The target is an HTH araC/xylS-type domain-containing protein from Pseudofrankia, and the sequence used here may be just one domain of it. The site is a mostly helical surface with adjoining loops, mixing arginines and threonines with small nonpolar residues.

Target sequence: MRYLLSLRMQRARTLLRDQQTTVAATAAQVGYQSDVAFTAAFRRETGSTPGTYRRAAAPSRGGGGRSLAT

The starting design, a 94-residue minibinder: SQEELELAEAVARLRYYIGRVKREIAYAERAFRRGADLRRILRKLRRAARTVRYMQGLVEAHPGVPDALQDRVDEVAYVLGVLIEEVERAVAAQ

The predicted pose of the binder on its target:
């Protein structure tokens, strides 16, 4: 299943990076029935949880006008 | 405002449920190491997984939830997922 796992995780990274899909919705879209199973697999494959990955990809998500307010 | 109150309520619920899920994980982990009834442990963990799904729904519904709190939800989801995998393997080995 190495190919299928890799495809699922690539799609998951794309969905999370686009900021339009939640962690739960991403899990379902890439074929996980359980959010916690997705989280375990994603962290194993990429080194970070899906939520952390999503937030790290967001240029302004939690910023609230910090250094970019110049 | 109504939105500020709803966010405050969501944050309070997230803190409460994170604590509860962490205690459930710790209890289940101890029970698993003791060799307790694996099916009962798995039922409790799957109930905790439904709580995690609820917490993720709160995060989805409230973009203002602080990043640190969202990270805590993700952490408990990860730990729970790993433990469920371990218990499922043990059940299958019976």
């Amino acid at each position: 299943m190495r190919y299928l796992l890799s495809l699922r995780m690539q799609r998951a990274r794309t969905l999370l990076r686009d900021q339009q899909t939640t962690v739960a919705a991403t899990a379902a879209q890439v074929g996980y029935q359980s959010d916690v199973a997705f989280t375990a697999a994603f962290r194993r494959e990429t080194g970070s949880t899906p939520g952390t990955y999503r937030r790290a990809a967001a240029p302004s998500r939690g910023g609230g006008g910090r250094s970019l307010a110049t | 405002s109504q939105e500020e109150l709803e966010l405050a309520e969501a944050v309070a619920r997230l803190r409460y449920y994170i604590g509860r899920v962490k205690r459930e994980i710790a209890y289940a982990e101890r029970a698993f190491r003791r060799g307790a009834d694996l099916r009962r442990i798995l039922r409790k963990l799957r109930r905790a997984a439904r709580t995690v799904r609820y917490m993720q729904g709160l995060v989805e519904a409230h973009p203002g939830v602080p990043d640190a709190l969202q990270d805590r939800v993700d952490e408990v989801a990860y730990v729970l997922g790993v433990l469920i995998e371990e218990v499922e393997r043990a059940v299958a080995a019976q």

Every structure and binding outcome here comes from computation, with nothing measured. Each variant is made from the running best and compared with it. Substitutions always refer to the binder.

The first variant is E60N, in helix 2. The starting design has no reliably predicted pose, so E60 has no known partner. The prediction classes this substitution as affinity-reducing. The variant cannot be placed reliably either, so contacts offer no explanation, and E60 stays.

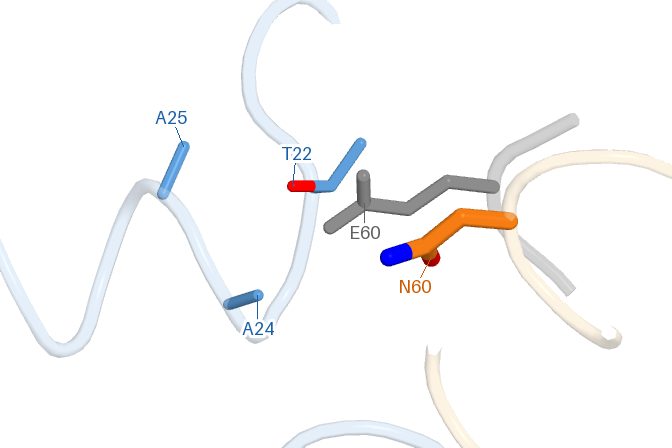
E60N near target T22, A24 and A25, with the old side chain gray, the new one orange and target residues blue. Only one of the repeated predictions is pictured each time, with dashes for its possible hydrogen bonds; the text counts only contacts that most of the models share.

Y78K replaces a helix 3 aromatic, also without defined contacts, with a flexible cation. In the model, it disfavors binding to the target. No dependable pose emerges. Lysine may be unwelcome near an arginine-rich surface, though that is only an inference, and Y78 is kept.

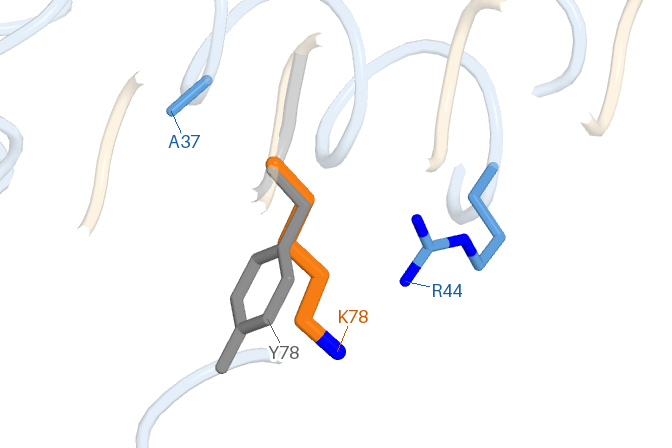
Y78K with target A37 and R44, the old binder laid onto the new pose.

E85F exchanges an acid in helix 3, with no assignable partner, for an aromatic ring. Predicted binding is down against the running best. The complex remains too uncertain to say why, and the substitution is dropped.

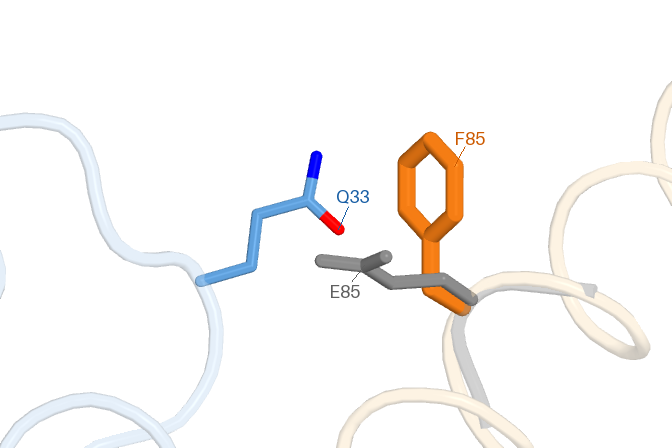
E85F with target Q33, the old binder laid onto the new pose.

D67N and Y78F together remove a charge and a hydroxyl from helix 3, where neither residue has established contacts. The pair is expected to lower affinity for the target. With the pose still unresolved, the cost cannot be assigned to either, and neither is kept.

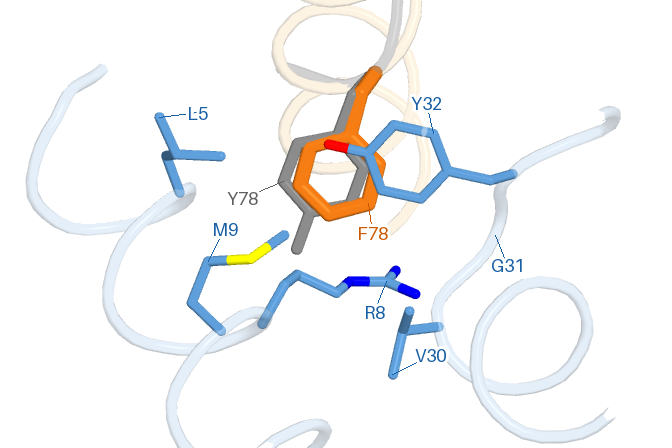
Y78F with target L5, R8, M9, V30, G31 and Y32, the old binder laid onto the new pose.

A77L enlarges a small helix 3 side chain whose target neighbors are undetermined. Carrying it, the design is probably a weaker binder than the running best. There is no trustworthy interface in which to judge the extra bulk, and A77 stays.

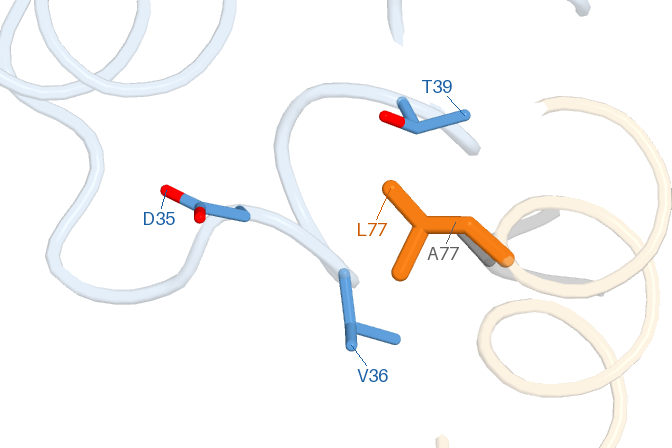
A77L with target D35, V36 and T39.

R53Y and E60H put rings in place of two charged helix 2 residues, both without known partners. This variant is classed as reducing predicted affinity. It also lacks a settled pose, leaving the cause open, and is set aside.

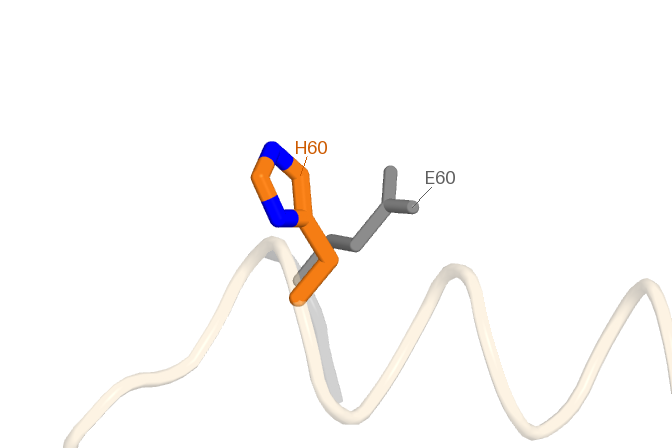
E60H, the old binder laid onto the new pose, with no target residue close enough to draw.

Y78Q tries a neutral amide in place of the tyrosine, whose contacts are still undefined. The substitution is computed to disfavor binding and is discarded. Again no clear pose forms. Lysine and glutamine both fall short here, which suggests that the ring matters more than simply avoiding a positive charge.

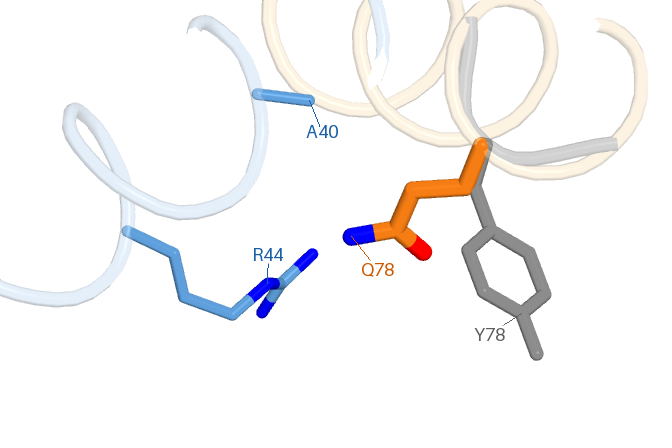
Y78Q with target A40 and R44, the old binder laid onto the new pose.

D71T and A77T introduce threonines at two helix 3 positions with no assigned contacts. Modelled binding is about flat against the running best. Contacts can now be read, however: binder T71 hydrogen-bonds to target R55, and binder T77 rests against target V36 and T39. They bring no clear gain, so the starting design remains the running best.

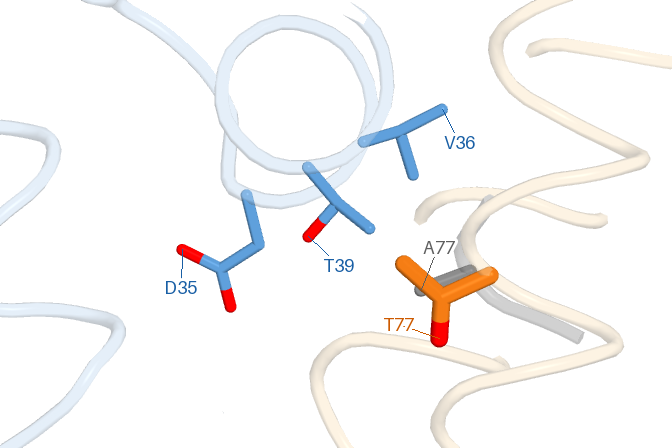
A77T with target D35, V36 and T39.

I84V trims a methyl group from a helix 3 residue with no known partner. It is expected to leave affinity essentially intact. Binder V84 only grazes target V36, consistent with a peripheral position, and the substitution is not carried forward.

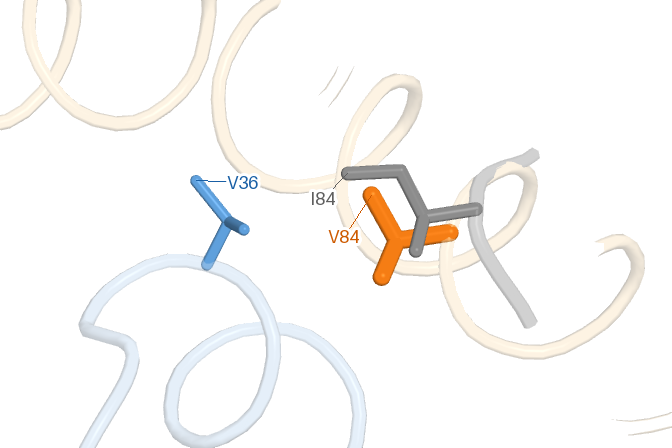
I84V with target V36.

Q56R lengthens a polar helix 2 side chain, so far without defined contacts, and gives it a positive charge. With it, the design is probably a stronger binder than the running best. Binder R56 hydrogen-bonds to target T39 and to the backbone of target D35. Arginine's reach and multiple donors plausibly help fix the binder in one orientation. This variant becomes the running best.

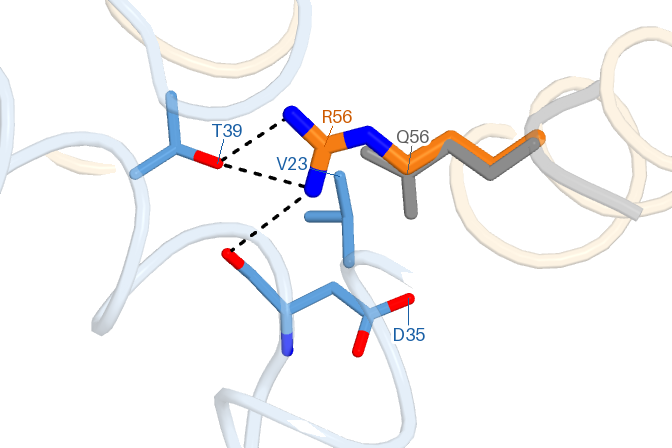
Q56R with target V23, D35 and T39.

A68V and E75F both alter helix 3. Binder A68 has no persistent target contact, while binder E75 forms a salt bridge with target R43. The prediction classes the pair as strongly affinity-reducing. The defined pose disappears. Phenylalanine cannot replace the ion pair, a likely cause, although the β-branched valine could also disturb the helix. Both are dropped.

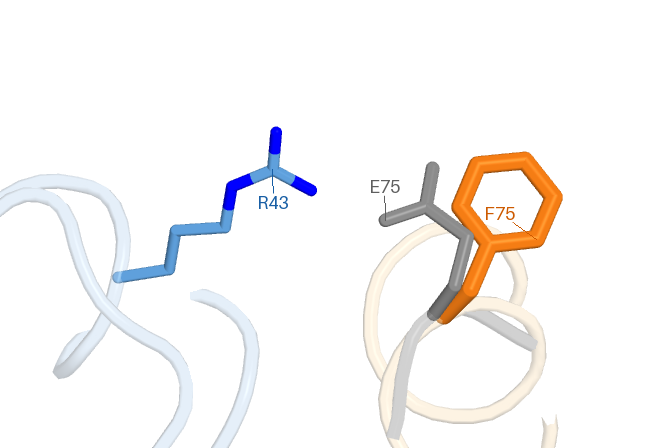
E75F with target R43, the variant laid onto the earlier design's pose.

A68V is next paired with E85R. Binder A68 makes no lasting contact, and binder E85 forms a salt bridge with target R44. In the model, the combination heavily disfavors binding, and it is not kept. The binder again has no reliable placement. Setting arginine against arginine would turn attraction into repulsion, but A68V is common to this variant and the previous one and may share the blame.

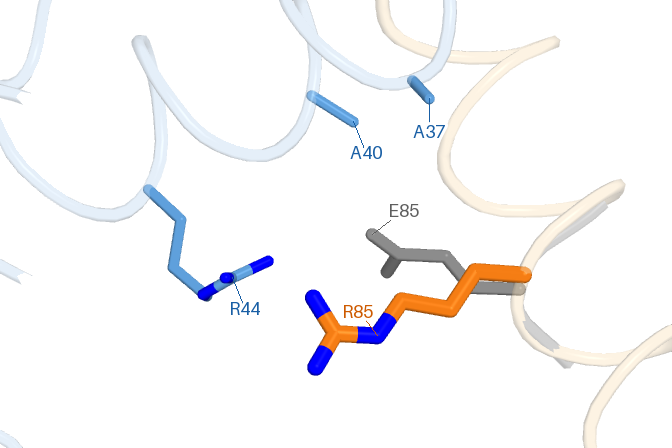
E85R with target A37, A40 and R44.

E75D keeps the charge that pairs with target R43 but shortens the side chain by a methylene. Predicted binding is down against the running best. Binder D75 holds no steady contact with the target, suggesting that the carboxylate needs glutamate's length to reach the arginine. E75 stays.

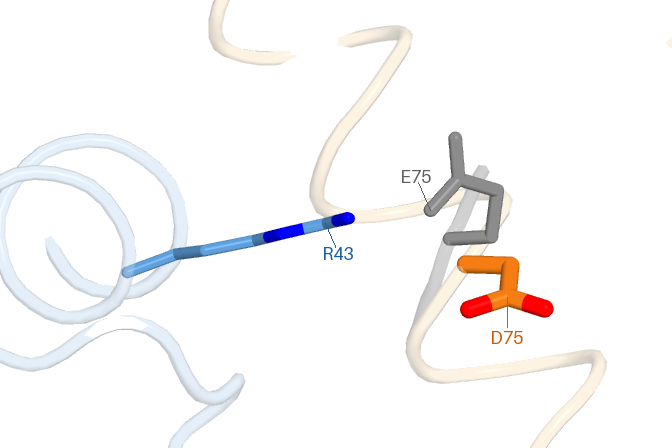
E75D with target R43.

L5R and E60D come together. Binder L5, in helix 1, has no regular contact with the target, and binder E60 lies against target T22. The pair is expected to raise affinity. Binder R5 also makes no steady contact, D60 still lies against target T22, and binder R56 loses its hydrogen bond to the target D35 backbone. These contacts do not explain the gain, and neither substitution can be credited alone. Both enter the running best.

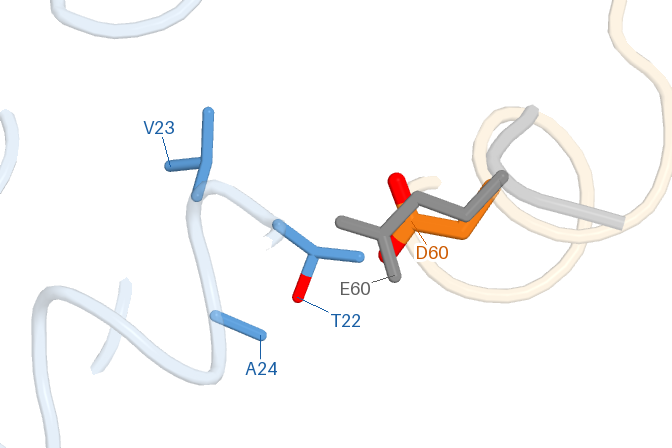
E60D with target T22, V23 and A24.

L7W and D74Y add large aromatics to helices 1 and 3. Binder L7 has no stable target contact. Binder D74 sits against target T49 and G51, hydrogen-bonds to T49 and the T52 backbone, and forms a salt bridge with target R55. Carrying both, the design is probably a far weaker binder than the running best. No dependable pose survives. Tyrosine likely fits poorly where a compact carboxylate satisfied several partners, though an effect of the tryptophan cannot be excluded. Neither is retained.

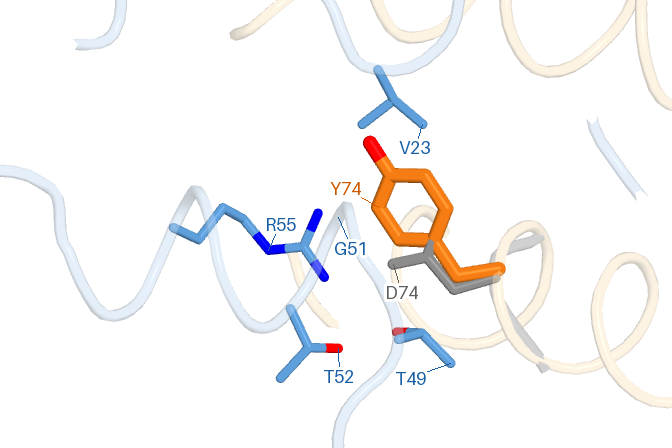
D74Y with target V23, T49, G51, T52 and R55, the variant laid onto the earlier design's pose.

D74E extends that same acid, which contacts target T49, G51, T52 and R55, by a methylene. The prediction classes it as strongly affinity-enhancing. Binder E74 keeps the hydrogen bond to target T49 and the packing against T49 and G51, but now bonds to the G51 backbone instead of T52 and gives up the R55 salt bridge. Elsewhere, binder D67 gains a salt bridge with target R55, and binder R53 gains one with target D35. Binder D60 and A77 lose their packing against target T22 and T39, respectively.

The longer side chain seems to let the binder settle differently, holding the start of a target helix, where free backbone NH groups suit a carboxylate, while other charges find partners. This variant becomes the running best.

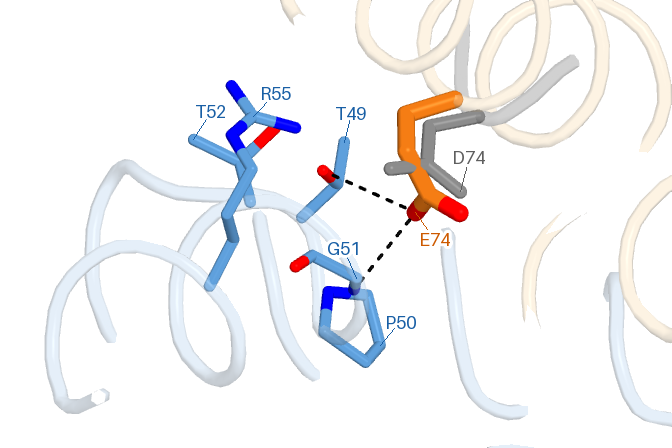
D74E with target T49, P50, G51, T52 and R55.

E74L puts a nonpolar side chain in place of the glutamate that packs against and hydrogen-bonds to target T49 and G51. It is computed to disfavor binding severely, and E74 stays. The pose becomes indeterminate. Leucine offers bulk but accepts no hydrogen bonds, so the polar interactions appear central to this position.

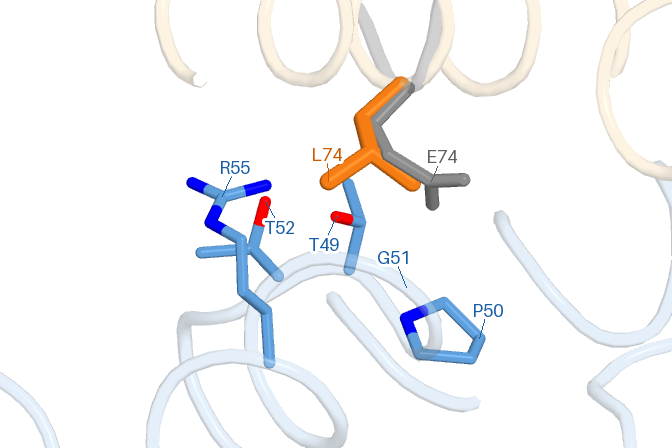
E74L with target T49, P50, G51, T52 and R55, the variant laid onto the earlier design's pose.

E74D and E85F shorten the acid bound to target T49 and G51 and remove the one paired with target R44. Modelled binding is far down against the running best. Binder D74 retains the T49 and G51 contacts and adds a hydrogen bond to the target T52 backbone, while binder F85 finds no steady partner. Binder D60 returns to target T22, and binder R53 loses its salt bridge with target D35. Undoing D74E could account for much of the drop, so the share due to E85F is unclear. Neither is kept.

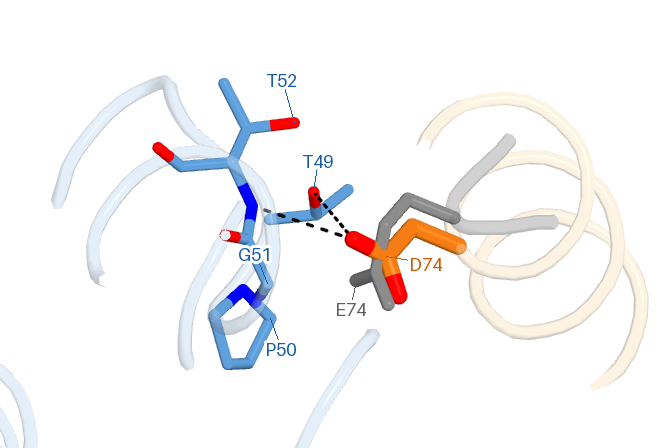
E74D with target T49, P50, G51 and T52.

The best design overall carries L5R, Q56R, E60D and D74E. It is predicted to bind far better than the start, with a confidently modelled interface.

Final sequence: SQEERELAEAVARLRYYIGRVKREIAYAERAFRRGADLRRILRKLRRAARTVRYMRGLVDAHPGVPDALQDRVEEVAYVLGVLIEEVERAVAAQ

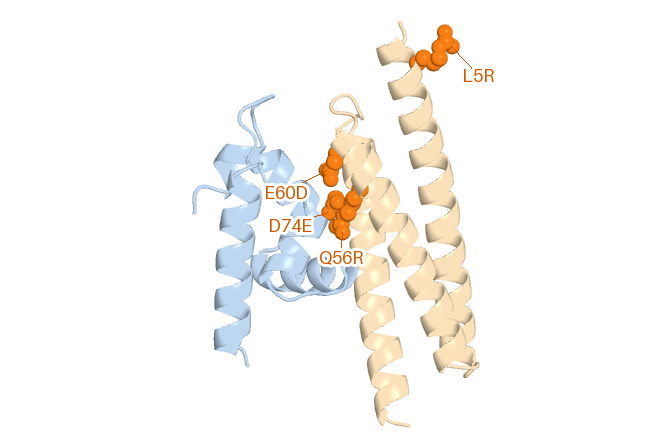
The whole final complex, with the target pale blue, the binder pale orange and the side chains that differ from the start as orange spheres.

The predictions favor a binder that presents an acidic face of helix 3 to this target. The clearest preference is for glutamate at binder position 74, hydrogen-bonding to target T49 and the G51 backbone. Glutamate is also favored at 75, where it reaches target R43, and aspartate does less well at both positions. Binder E85 pairs with target R44, while binder D67 and D71 pair with target R55, though their individual contributions to this interface are not isolated. Binder D71 also hydrogen-bonds to target T52, and binder Q70 packs against target R55. Tyrosine at binder position 78 covers target A40 and R43.

On helix 2, the predictions favor arginine at 56, which in the final model hydrogen-bonds to target T39 and packs against target V23. Beside it, binder R53 pairs with target D35, and the small nonpolar binder residues A49 and V52 meet target V36. The models argue against shortening the key glutamates, replacing interface acids with hydrophobic or positive side chains, and trading the ring at binder position 78 for a flexible polar group.